# Reading a tryptophan-lined site, one swap at a time

Two tryptophans flank a cysteine on this target, and much of the binder's middle helix leans toward them. Such a surface is greasy and aromatic, but histidine, arginine, glutamate and lysine surround it, so a binder has to satisfy both characters. The target is a DUF1018 domain-containing protein from Weeksellaceae, and the binder is a 76-residue minibinder made of three helices.

The structures and binding outcomes below all come from a prediction model; none were measured. Whether any of these designs really binds is unknown.

Target sequence: MKTKPQLIQQLMTIVSEKYSDRNARLADFGKILGYKVISTTNLTDIELTELIHCYTTGELPNPTIYAYFENENPQHRKVLSLAKQLGWRDVEKPTFASLHILGCWIKSYRCPVAGKTLKKMEPQEVSKVIFALEQMVIKKFKR

Starting design: NSRERDARRNARRARRLYRRFRRNPASLTRYQRRFILHFFAFLIFFIPSEREQRIILRQYEELYRGFRRLRRRRAQ

The predicted pose of the binder on its target:
């Protein structure tokens, strides 16, 4: 497992010849990640890994992977159930949660667990996610 | 905070791409399509107004279906 400084060094080695200007480099990182990047040191390990993957393979980050889950895990099933209650439903199969919308939420600053996909969260971290989503459901329906 | 300011700047870019989508969905590159879907998905839970959230959700579904139709035409 690489440390964050090792990931930063790897990324900079890959991109050093592609950009003459720090601002151009960070602007492209932001395009790839979906929000403005003001400093490489503020990126999470997952974000650094996503950038390295993009530059080495040409594949854009996929927010949907943040919502991938283990069917046998009752906490994961609860997360998916809450997403459906919020109206985050798959466009083509509406009986299922939208993994794209849920994945975008898990990746966002609204999620209380930073820098982890659902499958990599510890049970206590998933509990924080469940609580946050439950509060959103309460607000949506209680009025 | 800086993430909120970034979200507002990206929202303006996403709105420009949405208007372009309305005129001609095929004019958006694969990367632009991903960006706009991601940002509209983000807006669903970022906007505090439930009425505005419903509007954004409908627009997200419109984008999703529109890009799906483009993929299907290529497969024919």
């Amino acid at each position: 497992m690489k440390t964050k400084p090792q990931l930063i060094q790897q990324l900079m080695t890959i991109v050093s010849e592609k950009y003459s200007d720090r601002n151009a480099r960070l602007a492209d990182f932001g395009k790839i990640l979906g929000y403005k990047v003001i400093s490489t040191t503020n990126l999470t390990d997952i974000e650094l890994t996503e950038l390295i993957h993009c530059y080495t393979t040409g594949e854009l980050p996929n927010p949907t992977i943040y919502a991938y889950f283990e069917n046998e895990n009752p906490q994961h099933r609860k997360v998916l159930s809450l997403a459906k209650q919020l109206g985050w439903r798959d466009v083509e199969k509406p009986t299922f949660a939208s993994l794209h919308i849920l994945g975008c939420w898990i990746k966002s600053y609204r999620c209380p667990v930073a820098g982890k996909t659902l499958k990599k969260m510890e049970p206590q971290e998933v509990s924080k996610v469940i609580f946050a989503l439950e509060q959103m459901v309460i607000k949506k329906f209680k009025r | 905070n800086s993430r909120e300011r970034d979200a507002r700047r990206n929202a303006r870019r996403a709105r420009r791409l949405y208007r372009r989508f309305r005129r001609n969905p095929a004019s958006l590159t694969r990367y632009q399509r991903r960006f706009i879907l991601h940002f509209f998905a983000f807006l669903i839970f970022f906007i505090p107004s439930e009425r505005e959230q419903r509007i954004i959700l409908r627009q997200y579904e419109e984008l999703y279906r529109g890009f799906r139709r483009l993929r299907r035409r290529r497969a024919q």

In the starting model, helix 2 of the binder covers the target's Trp88, Ile101, Cys104 and Trp105. Helix 3 reaches His100 and Val91, and its arginines pair with Glu92. Each variant below is compared with the template, meaning the best design so far.

## Around the two tryptophans

The first variant is R13H + F45W. The modeled complex suggests that the pair loosens binding to the target relative to the template. Binder Phe45, on helix 2, sits against Trp88, Cys104, Trp105 and Ser108, and its backbone hydrogen-bonds to Arg110. Arg13, on helix 1, has no steady contact. The variant yields no reliable pose, so its new contacts can't be read. Tryptophan may simply be too large here, though R13H came along with it. The template is unchanged.

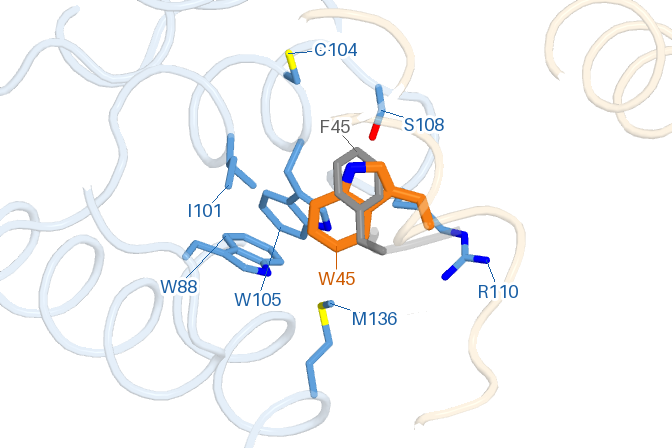
F45W laid onto the earlier design's pose, near target residues Trp88, Cys104 and Trp105; the old side chain is gray, the new one orange and the target's residues blue. Only one of the repeated predictions is pictured each time, with dashes for its possible hydrogen bonds; the text follows the consensus of the predictions, so the two can differ.

## The histidine and proline edge

Next comes H38V + Y60L, whose predicted binding is assessed as far weaker than the template's. Binder His38, on helix 2, only grazes the target's Pro63, His100 and Cys104. Tyr60, on helix 3, does more: it hydrogen-bonds to His100 and rests on His100 and Ile101. Leucine's side chain cannot make that hydrogen bond, a plausible cost, but the model gives no dependable pose and the swaps are not separated. The template stays.

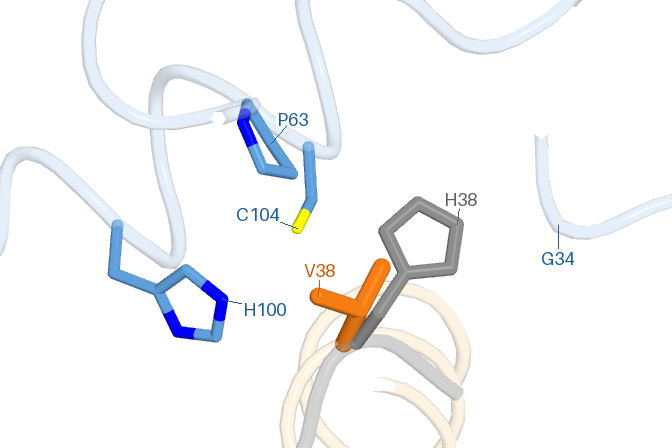
H38V laid onto the earlier design's pose, near target residues Pro63, His100 and Cys104.

N10M + H38V keeps Tyr60 and pairs the valine with a helix 1 swap. Scoring against the target places it above the template, a plain predicted gain. Val38 now nestles against Pro63 and Cys104, while Met10, replacing an asparagine without steady contacts, lightly meets the target's Thr44 and Ile46. The pose shifts, bringing binder Asp6 against Thr44 and Arg13 against Glu47, with Arg13's side chain also hydrogen-bonding to the backbone of Asn42. Nonpolar side chains plausibly suit these nonpolar neighbors, but the two swaps share the credit. Both are carried forward.

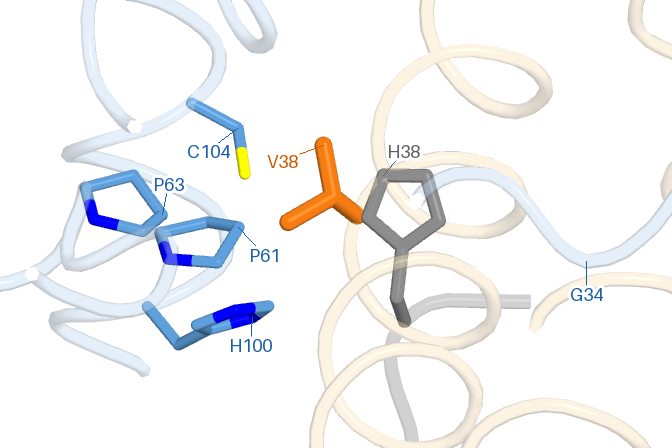
H38V beside target residues Pro63, His100 and Cys104.

V38N then changes the same position alone. Summary: a predicted improvement, again a plain one. Valine's contacts with Pro63 and Cys104 give way to a hydrogen bond between Asn38 and His100. Binder Leu37 also gains contact with His100, while Phe39 loses its contact with Glu47. A polar side chain probably suits this spot because His100 offers it a polar partner. Asn38 joins the template.

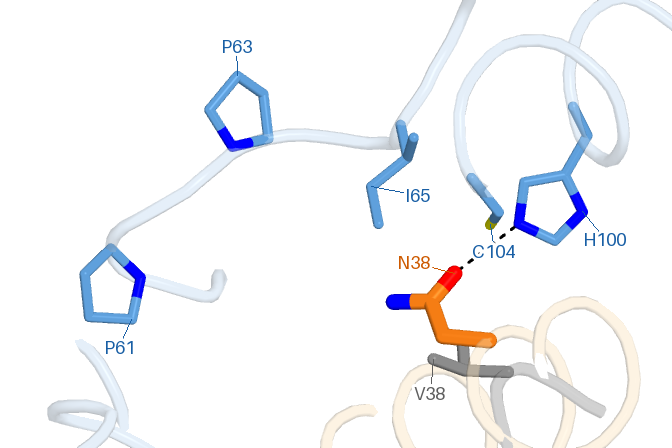
V38N beside target residues Pro63 and His100.

## The tryptophans and the neighboring turn

With R30S + F45Q, the modeled complex suggests much looser binding to the target than the template's. Arg30, on helix 2, has no steady contact before or after its swap to serine. Gln45 still touches Trp88 and Trp105, and its backbone still hydrogen-bonds to Arg110, but Cys104 and Ser108 are lost. Leu37 also lets go of His100. A polar side chain is likely a poor match for this aromatic patch, although the pair leaves the blame unassigned. The template stands.

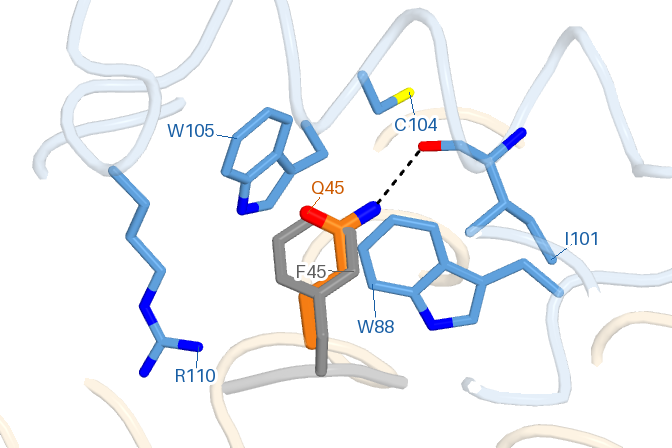
F45Q near target residues Trp88, Cys104 and Trp105, with the old binder laid onto the new pose.

F46M + E52A moves one residue along helix 2 and adds a swap on helix 3. The predicted binding of this variant is stronger than that of the template, by a plain margin. Phe46 lies on the target's Ser108 and Arg110; Met46 keeps Arg110 and trades Ser108 for Tyr109. Position 52 has no steady contact with either residue. Methionine stays nonpolar without an aromatic ring, which may suit this mixed surface, but E52A could contribute too. Both swaps enter the template.

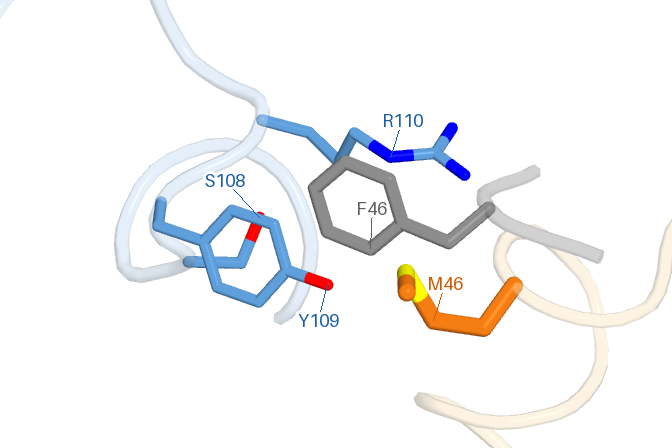
F46M beside target residues Ser108, Tyr109 and Arg110.

## Helix 2 over Ile101

I44M is a single swap on helix 2. Scoring places it far below the template in predicted binding. Met44 still rests on the target's Ile101, as Ile44 did, so the local contact does not explain the drop. The pose shifts, however: Arg34 loses Leu60, Leu37 loses His100 and Asn38 loses Pro63. Phe42 gains Cys104 and Arg13 gains a salt bridge with Glu47, while Arg9 ends up near the like-charged Lys4. Methionine's longer side chain may be what the original arrangement cannot absorb. Ile44 remains in the template.

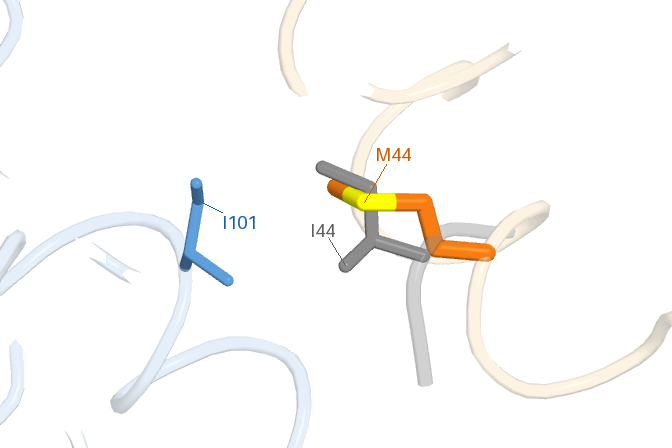
I44M beside target residue Ile101, with the old binder laid onto the new pose.

F35L + A41L changes two more helix 2 positions. Summary: a large predicted setback. Phe35 leans on the target's Lys31, whereas Leu35 meets Leu33 and the target's own Glu50. Ala41 touches Ile101 and Cys104, and Leu41 adds His100. Yet as the pose shifts, Ile44 loses Ile101, Phe45 loses Ser108 and Met46 loses Arg110; Arg3 gaining Tyr109 is the one compensation. The bulkier Leu41 may crowd a close-fitting spot, but F35L is not ruled out. The template is kept.

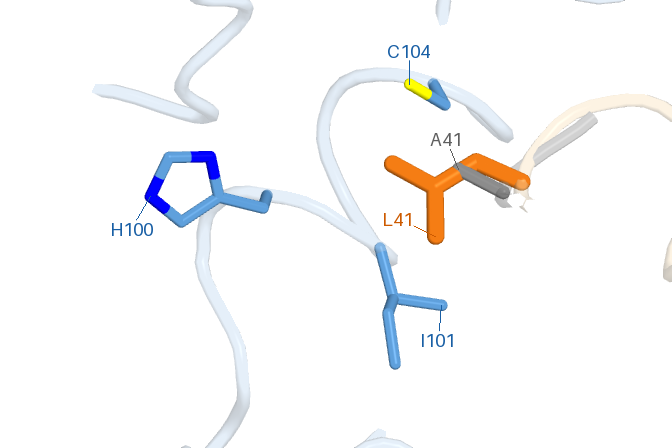
A41L beside target residues His100, Ile101 and Cys104, with the old binder laid onto the new pose.

## Position 45 under the tryptophans

F45Q now appears without a partner. The modeled complex suggests that it greatly loosens binding relative to the template. In this template Phe45 also rests on Arg110. Gln45 keeps Trp88 and Trp105 but loses Cys104, Ser108 and both contacts with Arg110. Its side chain gains a hydrogen bond to the backbone of Ile101. New helix 1 contacts also form, with Asn42, Ile46 and Tyr35, while Met46 loses Tyr109. Here the loss does belong to glutamine, probably because it is polar where the surroundings are aromatic and greasy. Phe45 stays.

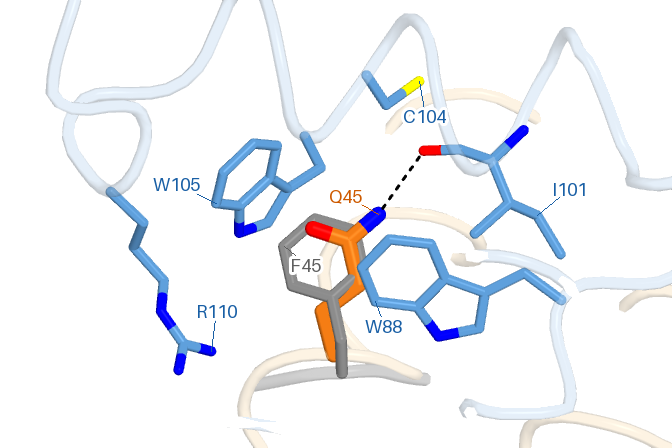
F45Q near target residues Trp88, Ile101 and Trp105, with the old binder laid onto the new pose.

I44V + F45L tests smaller nonpolar side chains at both positions. Its predicted binding is far weaker than that of the template. Leu45 holds on to Trp88, Cys104 and Trp105, adds Ile101 and keeps the backbone hydrogen bond to Arg110, but no longer covers Ser108 or Arg110. Val44 has no steady contact. Elsewhere, Leu37 loses His100 and Ala41 loses Cys104, while Tyr31 gains Ile32. Lost size, and at position 45 a lost aromatic ring, may both matter; the pair cannot say which matters more. The template holds.

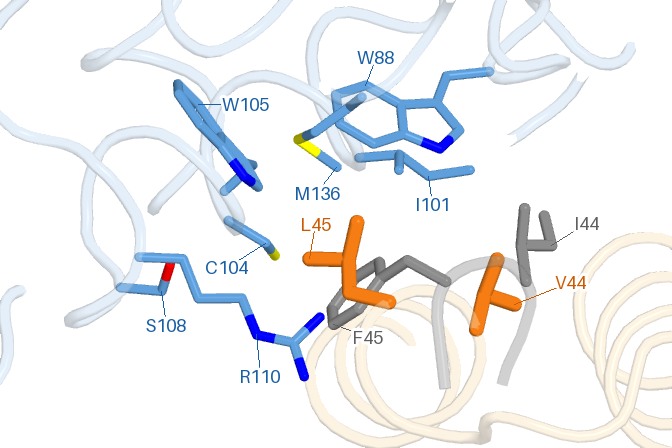
I44V + F45L near target residues Trp88, Ile101, Cys104 and Trp105.

## Beside His100

N38S trims the asparagine. Scoring places this variant below the template, a plain predicted loss. Ser38 keeps the hydrogen bond to His100 but gives up the contact with Pro63 that Asn38 makes in this template. Serine is probably too small to serve both neighbors. Asn38 is retained.

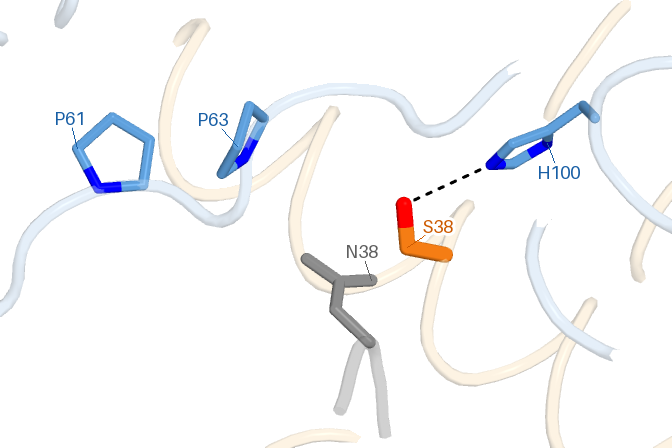
N38S beside target residues Pro63 and His100.

R3N + L37V pairs a helix 1 swap with one on helix 2. Summary: a large predicted setback. Neither residue 3 has a steady contact, and Val37 still rests on His100 as Leu37 did, so the swapped positions do not explain the result. The shifted pose does lose the backbone hydrogen bond from Phe45 to Arg110 and the contact between Tyr64 and Glu92. The template is unchanged.

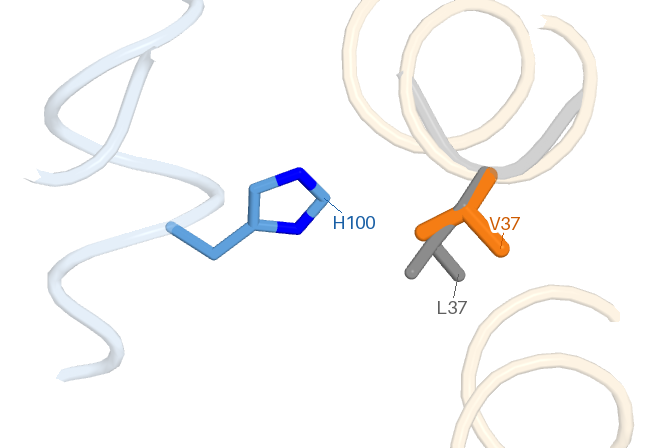
L37V beside target residue His100, with the old binder laid onto the new pose.

L37M follows alone, and the modeled complex suggests that it leaves binding about the same as the template's. Met37 touches His100 only lightly. Arg34 exchanges Leu60 for Asn62, Asn38 exchanges Pro63 for Ile65, and Phe42 gains Cys104, while Glu50 loses its salt bridge with Lys140. Leucine and methionine are both sizeable and nonpolar, which may be why the swap is tolerated. With no predicted gain, Leu37 stays.

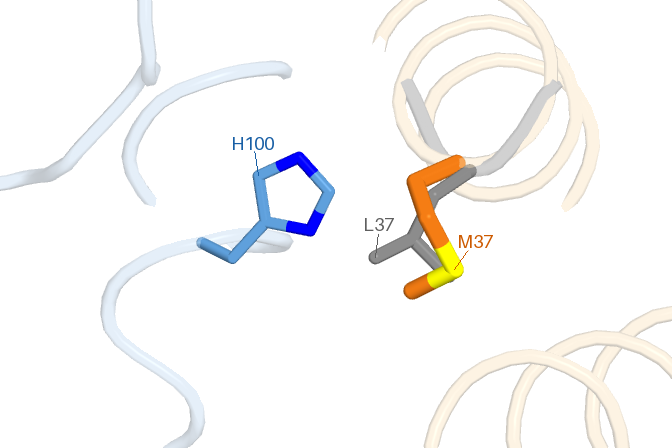
L37M beside target residue His100, with the old binder laid onto the new pose.

## Charge on helices 2 and 3

N38R + R72I adds a charge on helix 2 and removes one on helix 3. Its predicted binding is far weaker than the template's. Asn38 has its contacts with Pro63 and His100, and Arg72 forms a salt bridge with Glu92. Isoleucine cannot form that bridge, and arginine is larger than asparagine as well as charged. Either could hurt, but without a trustworthy pose they can't be told apart. Neither is kept.

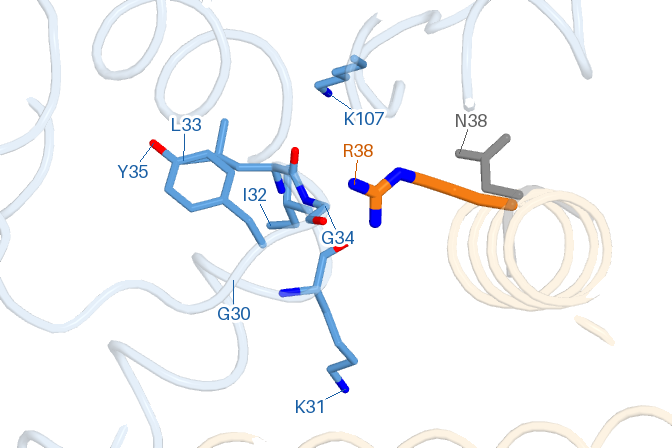
N38R laid onto the earlier design's pose, near target residues Lys31, Leu33 and Tyr35.

Q53E + L57E puts two acids on helix 3. Scoring places the variant far below the template in predicted binding. Gln53 brushes Lys140, while Glu53 forms a salt bridge with Arg110. Leu57 grazes Gly87 and Ile101, while Glu57 has no steady contact. The pose shifts and Glu50 loses its salt bridge with Lys140. A charge at position 57 probably sits poorly near nonpolar Ile101, though the swaps are not separated. The template remains.

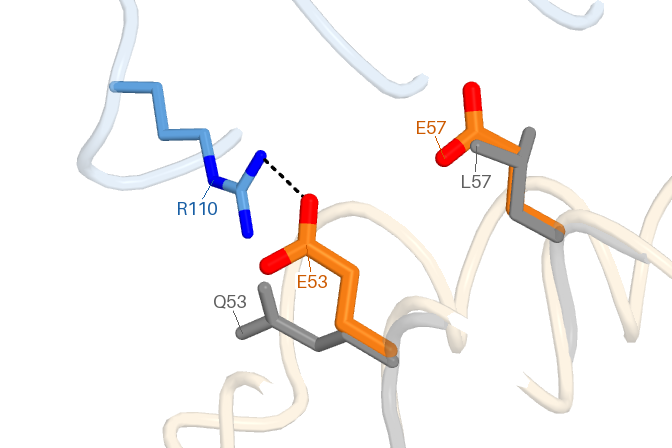
Q53E + L57E near target residue Arg110, with the old binder laid onto the new pose.

L37H + I44V returns to helix 2. Summary: a large predicted setback. Leu37 normally covers His100 and Ile44 covers Ile101, but no reliable pose shows what replaces them. Histidine is more polar than leucine and valine is smaller than isoleucine, so either could weaken the fit. Both are dropped.

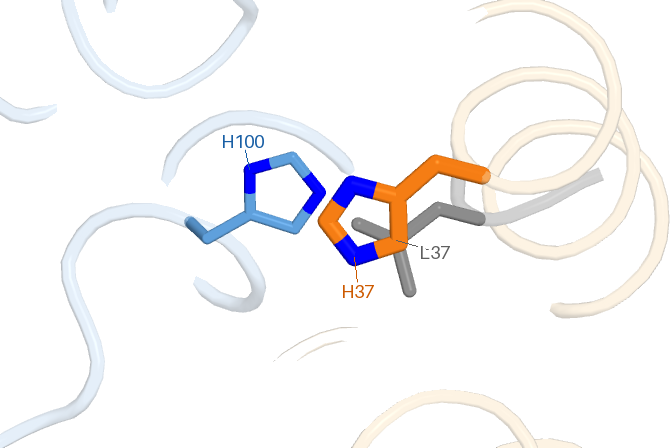
L37H beside target residue His100.

## The best design

The best design overall is the template set by F46M + E52A. Relative to the start it carries N10M, H38N, F46M and E52A, and its predicted binding is far stronger.

Final design: NSRERDARRMARRARRLYRRFRRNPASLTRYQRRFILNFFAFLIFMIPSERAQRIILRQYEELYRGFRRLRRRRAQ

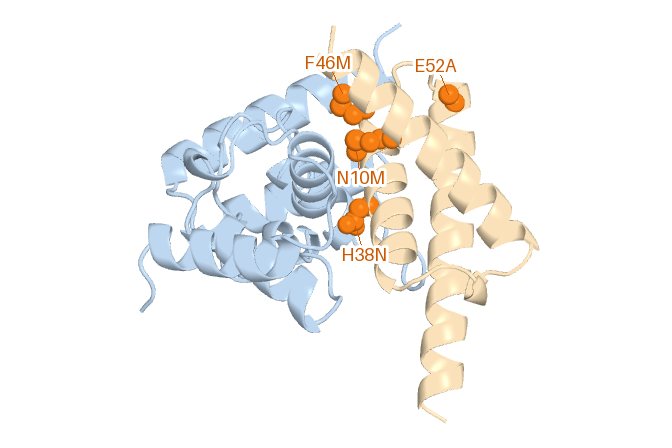
The whole final complex, with the target pale blue, the binder pale orange and the side chains that differ from the start shown as orange spheres.

## What this target wants from a binder

The predictions favor phenylalanine at position 45, against Trp88, Cys104 and Trp105. Glutamine alone costs a great deal there, and tryptophan and leucine also fall short, though each arrived with a partner. At position 44, isoleucine suits Ile101: methionine alone does badly, and valine fails in two pairs. Position 37 seems to want a sizeable nonpolar side chain, either leucine or methionine.

Position 38 favors asparagine, which can reach both His100 and Pro63; valine and serine each rank lower in direct comparison. Methionine at positions 10 and 46 came with gains, but never alone. On helix 3, keeping Tyr60 near His100 and Arg72 near Glu92 looks prudent, though their losses came in pairs.

What to avoid, on these predictions, is a polar side chain beneath the tryptophans and, more tentatively, extra bulk at position 41 or acids at positions 53 and 57. A preserved contact is no guarantee either: Met44 still touches Ile101, yet the predicted binding drops sharply.